Client: What is the target, and where does the antibody sit?

Consultant: It is a DUF2492 family protein from Vibrionaceae, possibly a single domain of it. The modelled site spans helices, strands and loops.

Client: The target sequence is: MKQDIHGHVVLNILIDSKEPLPRAQLEEKIESEFGSEVCFHTCSQQDLTLAELLDFLLSKKKIVATEEGLTANPERMCHH

The starting Fv is: VH: EVQLVQSGAEVKKPGSSVKVSCKASGGTFRKSGISWVRQAPGQGLEWMGGIIVLFGTINYAQKFQGRVTITADESTSTAYMELSSLRSEDTAVYYCARRNLATRDDGYSWGQGTLVTVSS VL: NFMLTQPHSVSESPGKTVTISCTRSSGLDDDTDLYWYQQRPGSAPTTVIYRHNKRPSGVPDRFSGSIDSSSNSASLTISGLKTEDEADYYCQSEDFYGLGAVFGGGTKLTVL

A model of the two together, with the target as the first chain:
């Protein structure tokens, strides 16, 4: 059965990582936990691939890309 | 639909601790977001903390930081909330609520509530 | 952090339409998870709206939700009011990580 995963799951993978996570490692972790047949949603978005989800999260500044990989946006983390 | 069954009502003395359980059935527990919410008599809903079971990611409301402990046991599909150093103002109904983070239909389902009465 | 503000009470006659507001102090956009819960006296809350405008199975379509990002507000609209709709209604929003939550103070709906 194809799983439809909330984007918060991906955000929490990145938050739990102590270092920025290269995209390939993120893809491996998602496949390990959920298998290869997955799509993603957010509050407003549906039927996203992982690539589309990451583009959306980048556009909303919920994550940032660095030379070392993807990470949660530190500006959002500091205000809690 | 996932059903949440909480442990029974408790009467506690000030200074003691209470541990409320919340057993989930009919779904994948590992992929749950679980919140703990309480309601004092005649008052509104108050968030205490929550857990994303898959990663063990826990966040506590600042008001309860240091007094609340939230855990989950995947082998029994049960979440727990423990509140220590109880006072009379901790008398409330304690709810668990669960959402499935691996489905599009990810609204919260609520447990039946657990009345905790703190009195001498 | 943010706060959610609701009116303390609203009232309206059977068959009419009521709107309950929920104003977030900051950061409400179309991708912010926001929920509406109904709580009848003596009962656990139940979800009537999730993802600001979706209804769980079994919730009548006379319940609807919306947001207005420009004013950081959300609305629960109940049309065709019935006496059974008399309850407390709470909004809830989640933080950046989807784990931390804030509840509004609740709104008592009276159906006159």
């Amino acid at each position: 059965m194809k799983q439809d995963i909330h984007g918060h799951v991906v955000l929490n993978i990145l938050i739990d990582s102590k270092e920025p996570l290269p995209r390939a490692q993120l893809e491996e972790k998602i496949e390990s936990e959920f298998g290869s047949e997955v799509c993603f949603h957010t509050c407003s978005q549906q039927d996203l691939t992982l690539a589309e989800l990451l583009d959306f999260l980048l556009s909303k500044k919920k994550i940032v890309a660095t030379e070392e990989g993807l990470t949660a946006n530190p500006e959002r983390m500091c205000h809690h | 639909e996932v059903q949440l069954v909480q442990s029974g009502a408790e009467v506690k003395k000030p200074g003691s601790s209470v541990k409320v359980s919340c057993k989930a059935s009919g779904g994948t527990f590992r992929k749950s977001g679980i919140s703990w919410v309480r309601q004092a008599p005649g008052q509104g809903l108050e968030w205490m903390g929550g857990i994303i079971v898959l990663f063990g990611t826990i966040n506590y409301a600042q008001k309860f930081q240091g007094r609340v402990t939230i855990t989950a046991d995947e082998s029994t599909s049960t979440a727990y909330m423990e509140l220590s150093s109880l006072r009379s103002e901790d008398t409330a109904v304690y709810y668990c609520a669960r959402r499935n983070l691996a489905t599009r239909d990810d609204g919260y389902s609520w447990g039946q509530g657990t009345l905790v009465t703190v009195s001498s | 952090n943010f706060m959610l503000t609701q009116p303390h009470s609203v009232s309206e006659s059977p068959g009419k339409t009521v709107t309950i507001s929920c104003t977030r102090s900051s950061g409400l956009d179309d991708d912010t998870d926001l929920y509406w819960y109904q709580q009848r006296p003596g009962s656990a809350p139940t979800t009537v709206i999730y993802r600001h405008n979706k209804r769980p199975s079994g919730v009548p379509d006379r319940f609807s939700g919306s947001i207005d990002s420009s004013s950081n507000s959300a609305s629960l609209t109940i049309s065709g009011l019935k006496t059974e709709d008399e309850a407390d209604y709470y909004c809830q929003s989640e933080d950046f990580y989807g784990l931390g939550a804030v509840f509004g103070g609740g709104t008592k709906l009276t159906v006159l």

How should I read the results?

Consultant: All structures and outcomes are computed predictions, untested by experiment. Numbering is sequential along each chain. Binder residues are marked VH or VL; the rest are the target's. Each mutant is built on and compared with the reference, the best design so far.

Client: What does VH Arg104Pro + VL His52Gly do?

Consultant: It is predicted to bind far more weakly. In the reference, VH Arg104 in CDR-H3 forms salt bridges with Asp4 and Asp47 and hydrogen-bonds to Gln46, while VL His52 in CDR-L2 rests against Cys43. Proline and glycine probably cannot substitute, but the mutant's pose is uncertain, and neither edit can be blamed alone.

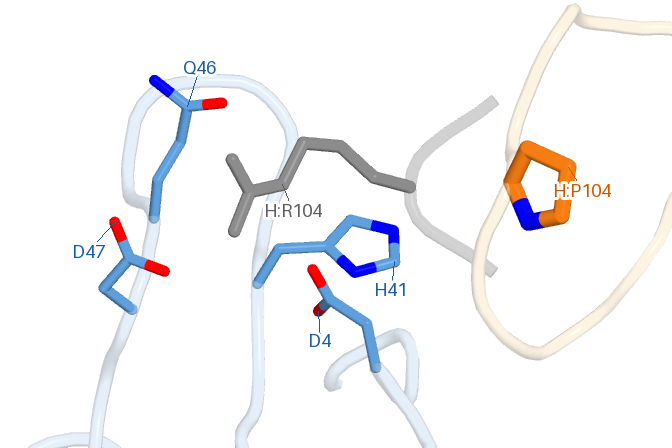
VH Arg104Pro is overlaid on the reference pose, with the old side chain gray, the new one orange, and target Asp4, His41, Gln46 and Asp47 blue. In every panel, a dashed line is a polar contact in that particular model; the description keeps to bonds found in a majority of the models.

Client: And VL Arg51Lys, in CDR-L2?

Consultant: Predicted binding is much weaker. The arginine hydrogen-bonds to the Thr42 backbone and lies against Cys43. The mutant cannot be placed reliably, but positive charge alone seems insufficient.

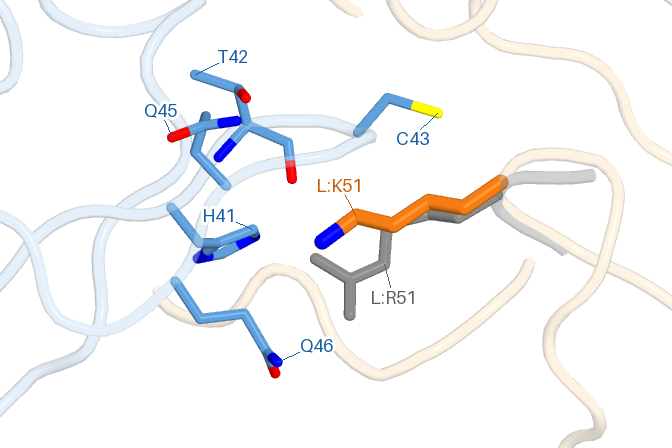
VL Arg51Lys is overlaid on the reference pose near target Thr42 and Cys43.

Client: What about VL Thr32Ser, in CDR-L1?

Consultant: It is predicted to bind more weakly. The threonine only grazes Cys43 and the mutant has no dependable pose, so contacts do not explain this.

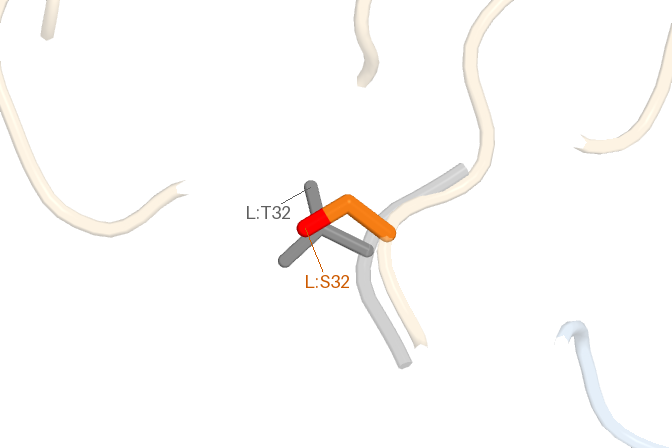
VL Thr32Ser is shown with no target residue close enough to draw.

Client: And nearby VL Asp30Ser?

Consultant: This mutant is expected to bind far more weakly. Neutral serine cannot keep the aspartate's salt bridge to Lys60, which may matter in this reference, though the new pose is unresolved.

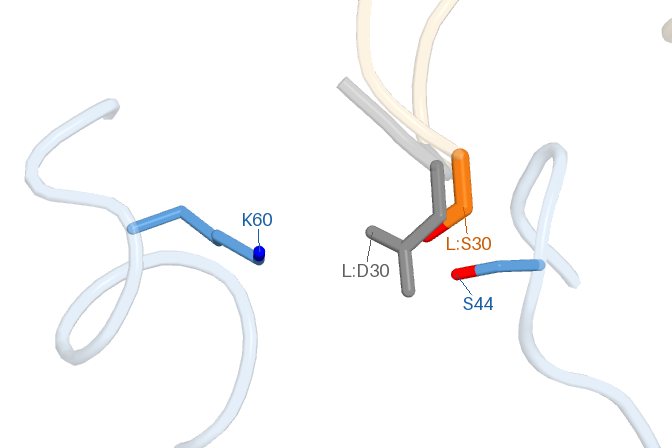
VL Asp30Ser is shown with target Ser44 and Lys60.

Client: How does VL Tyr97Phe, in CDR-L3, fare?

Consultant: Predicted binding is about the same, so tyrosine stays. Both rings contact Ile15 and Met77, and phenylalanine also meets Leu11, Ala72 and Arg76. The hydroxyl looks dispensable.

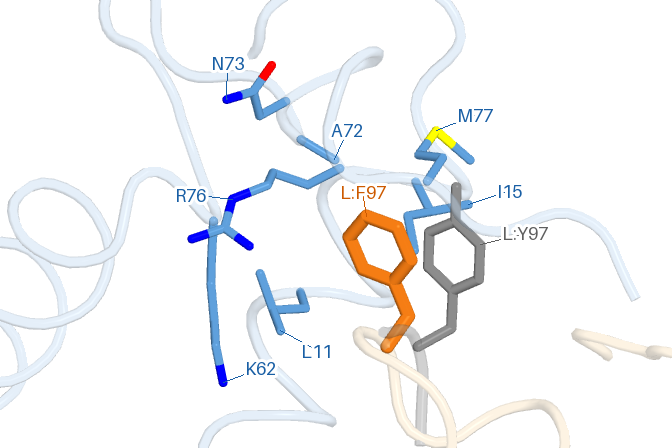
VL Tyr97Phe is shown with target Leu11, Ile15 and Met77.

Client: And VL Leu99Arg, in the same loop?

Consultant: It is predicted to bind more tightly and becomes the reference. Leucine has no lasting contact, whereas arginine lies along Asn12 and Ile15, hydrogen-bonds to Asn12 and forms a salt bridge with Asp16. Its reach and charge probably suit this helix.

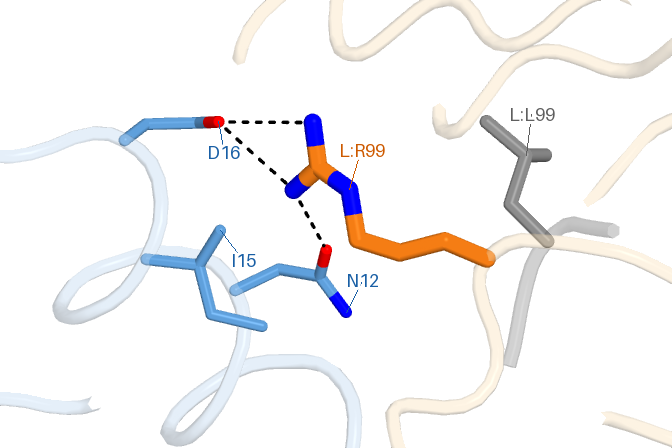
VL Leu99Arg is shown with target Asn12, Ile15 and Asp16.

Client: What about VL Phe96Asp?

Consultant: Tighter binding is predicted, and the edit is kept. Phenylalanine leans on Lys61 and Lys62. Aspartate still touches Lys62, adding a salt bridge to Arg76 and a hydrogen bond from its backbone to His8. An acid appears to complement this basic patch.

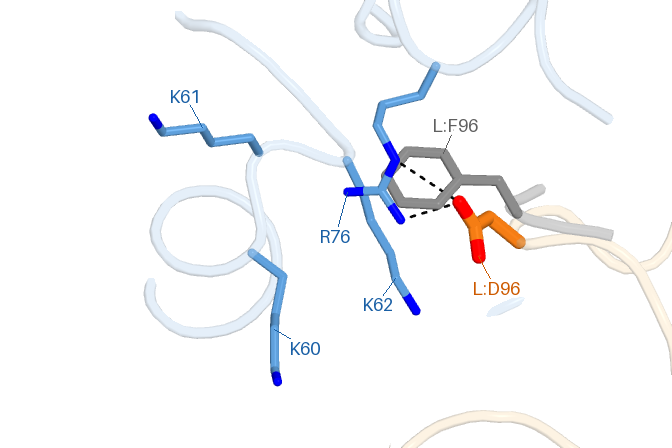
VL Phe96Asp is shown with target Lys61, Lys62 and Arg76.

Client: And VL Asp31Ile + VL Asp96Glu?

Consultant: The pair is predicted to bind far more weakly. VL Asp31 hydrogen-bonds to Thr42, Cys43 and Ser44 and pairs with Lys62; isoleucine offers only packing against Phe56 and Lys62. VL Glu96 bridges to Lys62 instead of Arg76. Losing the polar network is a plausible cause, but the edits are not separated.

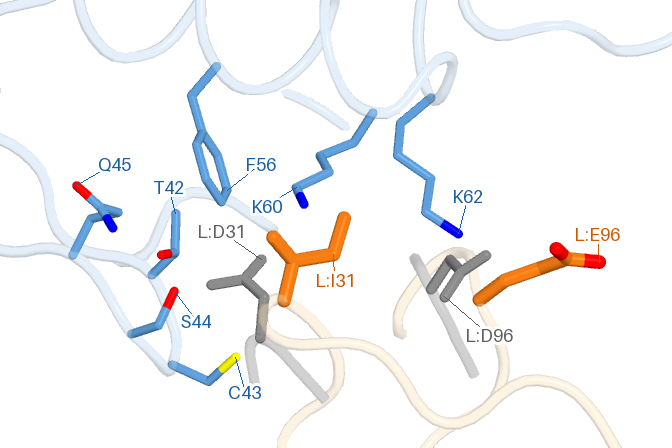
VL Asp31Ile + VL Asp96Glu is shown with target Thr42, Ser44, Phe56 and Lys62.

Client: What does VH Arg30Tyr do in CDR-H1?

Consultant: It weakens predicted binding. Arginine forms a salt bridge with Glu33, which tyrosine merely brushes, so the charge pair probably contributes.

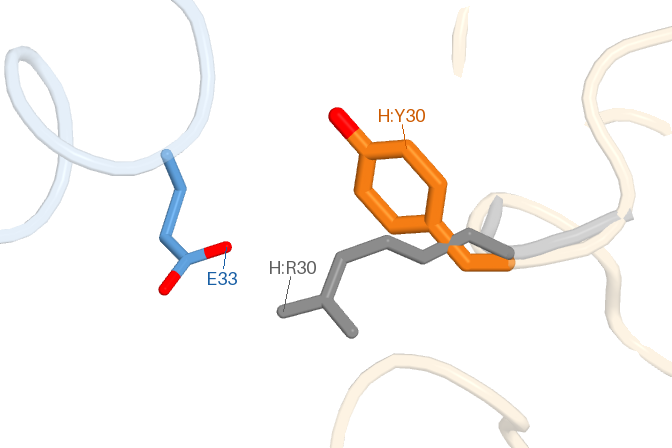
VH Arg30Tyr is shown with target Glu33.

Client: And VL Gly100Tyr, in CDR-L3?

Consultant: This is predicted to bind more tightly and is carried forward. Glycine makes no persistent contact, while tyrosine reaches His80, presumably adding packing at the target's C-terminal end.

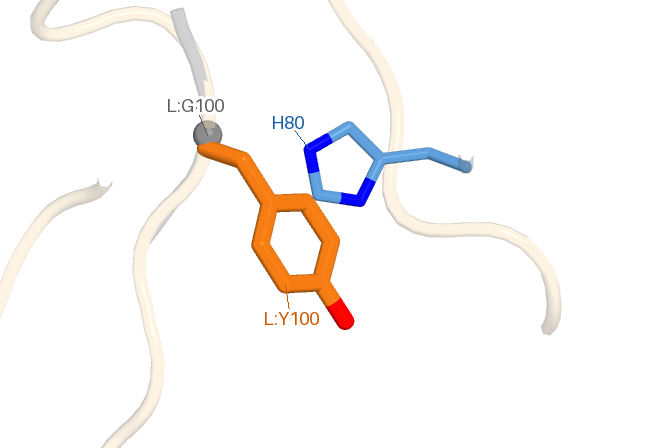
VL Gly100Tyr is shown with target His80.

Client: How about VL Asp33Glu + VL Tyr97Phe?

Consultant: Together they are predicted to bind more tightly, and both are kept. In CDR-L1, the longer VL Glu33 retains the hydrogen bond to His6 and also reaches Cys43. VL Phe97 keeps the ring's packing but gives up hydrogen bonds to the Lys62 and Asn73 backbones. That swap alone makes little difference in an earlier reference, which points to the glutamate without proving it.

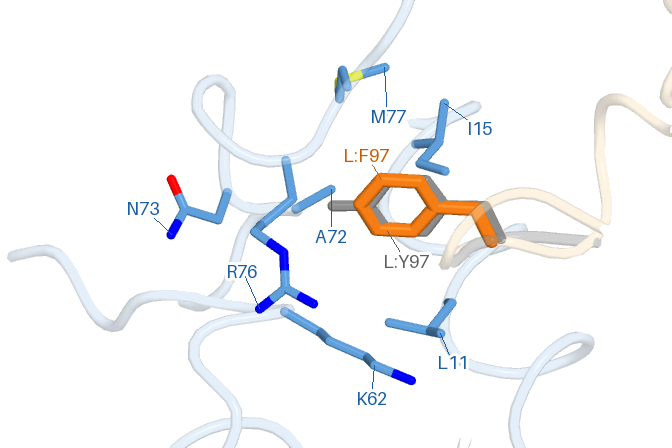
VL Tyr97Phe is shown with target Ile15, Lys62, Asn73 and Met77.

Client: And VL Phe97Glu?

Consultant: Much weaker binding is predicted. Glutamate still touches Leu11 and Ile15 but loses Ala72, Arg76 and Met77. This largely hydrophobic patch seems to prefer a ring to a charge.

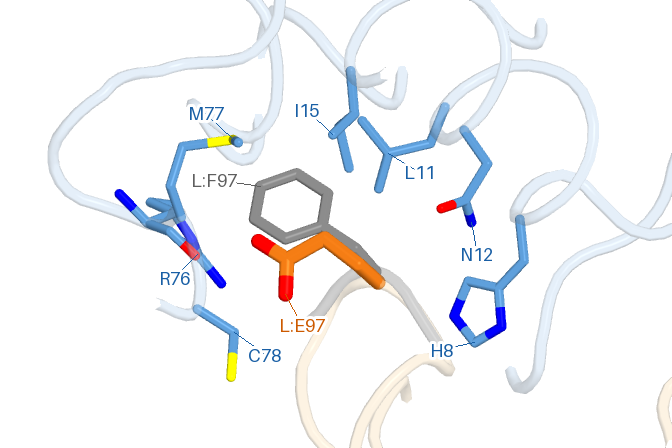
VL Phe97Glu is shown with target Leu11, Ile15, Arg76 and Met77.

Client: What about VH Lys31Ser + VL Asp31Met?

Consultant: The mutant is predicted to bind more weakly. In CDR-H1, serine loses lysine's hydrogen bond to Gln3 and its contact with Phe34. Methionine trades aspartate's polar network for packing against Phe56, Leu57, Lys60 and Lys62. Either change could be responsible.

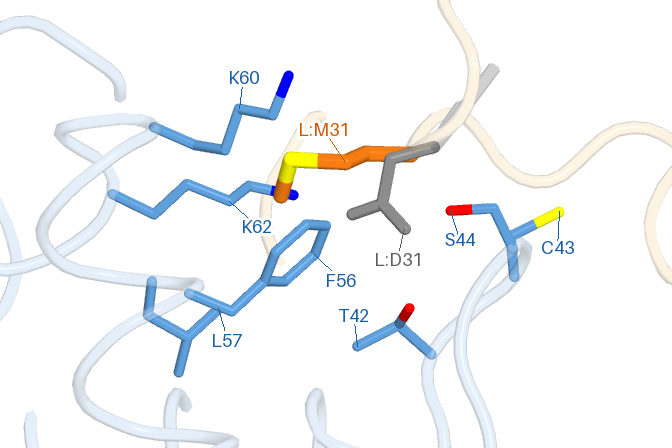
VL Asp31Met is shown with target Ser44, Phe56, Leu57 and Lys62.

Client: And VH Phe55Leu, in CDR-H2?

Consultant: It is expected to bind more tightly and becomes the reference. Leucine keeps Val9 and Ile13 and touches Asn12 instead of Lys29, perhaps fitting the helix better. VH Arg104 also exchanges its salt bridges for hydrogen bonds to the backbones of Thr42, Cys43 and Gln45, so the cause may not be local.

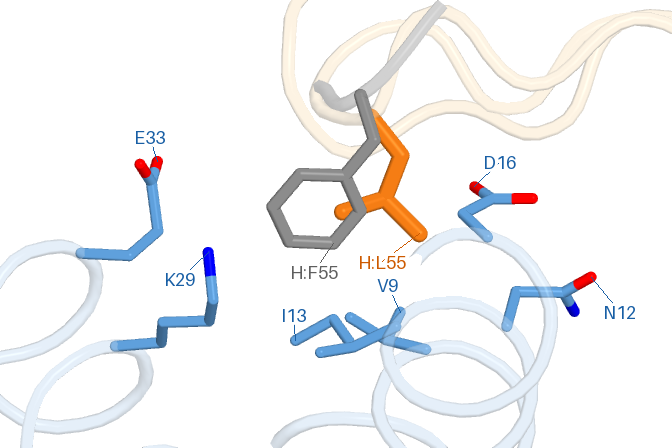
VH Phe55Leu is shown with target Val9, Asn12, Ile13 and Lys29.

Client: How does VL Asp30Ser + VL Asp31Leu fare?

Consultant: It is predicted to bind far more weakly. VL Asp30 now only skims the target, and serine's backbone gains a hydrogen bond to Ser44. Leucine meets Phe56, Lys60 and Lys62 but forfeits the polar bonds of VL Asp31. Since the serine edit alone hurts the starting design, both may contribute.

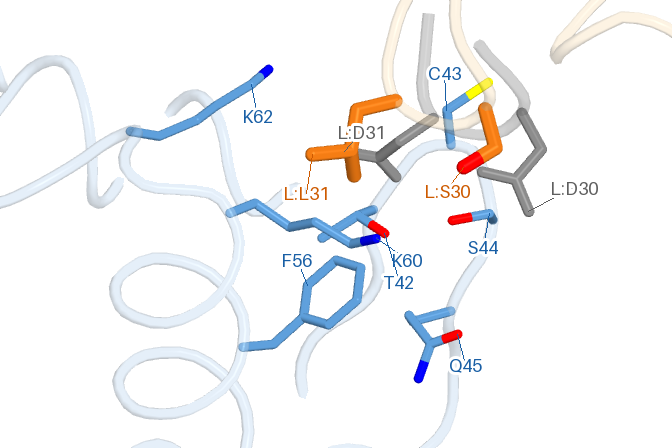
VL Asp30Ser + VL Asp31Leu is shown with target Ser44, Phe56, Lys60 and Lys62.

Client: And VL Asp30Asn?

Consultant: Predicted binding is essentially unchanged, and aspartate stays. Both side chains lightly brush Cys43, Ser44 and Lys60. The charge seems unnecessary in this reference, so charge loss may not fully explain the serine result.

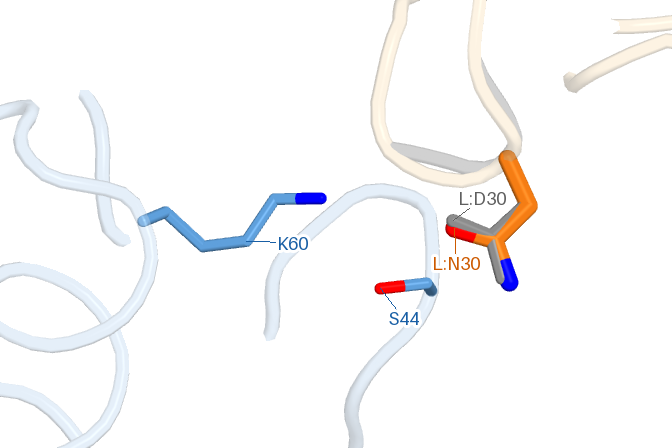
VL Asp30Asn is shown with target Ser44 and Lys60.

Client: What about VH Arg99Glu, in CDR-H3?

Consultant: It is predicted to bind about as tightly, so the reference stands. Glutamate loses arginine's hydrogen bond to His6 and finds no stable replacement, suggesting that bond adds little.

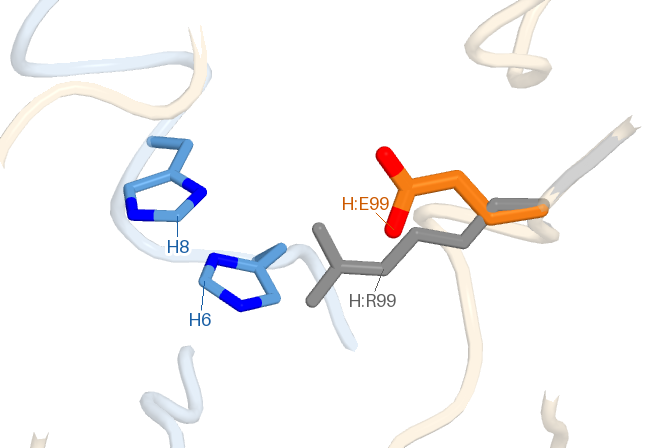
VH Arg99Glu is shown with target His6 and His8.

Client: Which design is best overall?

Consultant: The one carrying VH Phe55Leu + VL Asp33Glu + VL Phe96Asp + VL Tyr97Phe + VL Leu99Arg + VL Gly100Tyr. It is predicted to bind far more tightly than the start, with a confidently modelled interface. Its sequence is: VH: EVQLVQSGAEVKKPGSSVKVSCKASGGTFRKSGISWVRQAPGQGLEWMGGIIVLLGTINYAQKFQGRVTITADESTSTAYMELSSLRSEDTAVYYCARRNLATRDDGYSWGQGTLVTVSS VL: NFMLTQPHSVSESPGKTVTISCTRSSGLDDDTELYWYQQRPGSAPTTVIYRHNKRPSGVPDRFSGSIDSSSNSASLTISGLKTEDEADYYCQSEDDFGRYAVFGGGTKLTVL

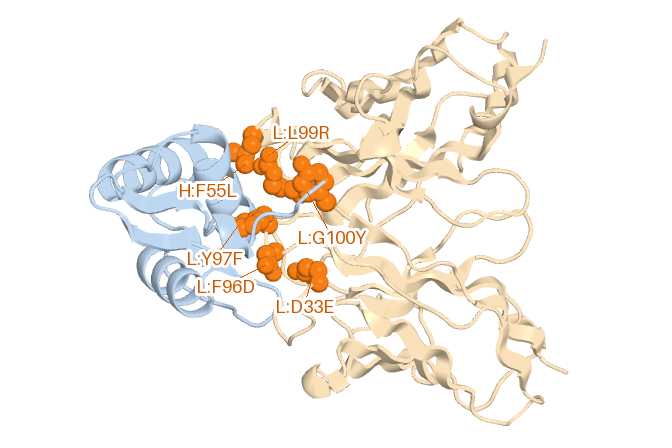
The whole complex shows the target in pale blue, the binder in pale orange, and side chains that differ from the start as orange spheres.

Client: So what does this target want from a binder?

Consultant: In CDR-L3, the predictions favor VL Asp96 facing Arg76, an aromatic ring at VL 97 against Ile15 and Met77, VL Arg99 reaching Asp16, and VL Tyr100 by the C-terminal end. Around the loop from Thr42 to Gln46, they favor VL Arg51 and, on evidence from paired edits, VL Asp31, VL Glu33, VL His52 and VH Arg104. They also favor VH Leu55 against Val9 and Ile13, VH Arg30 opposite Glu33, VL Thr32, and aspartate or asparagine at VL 30.

They argue against glutamate at VL 97, lysine at VL 51, serine at VL 30 and, less cleanly, hydrophobic residues at VL 31. Overall, they favor complementary charges, nonpolar packing on the helix, and intact hydrogen bonding to the target's loop.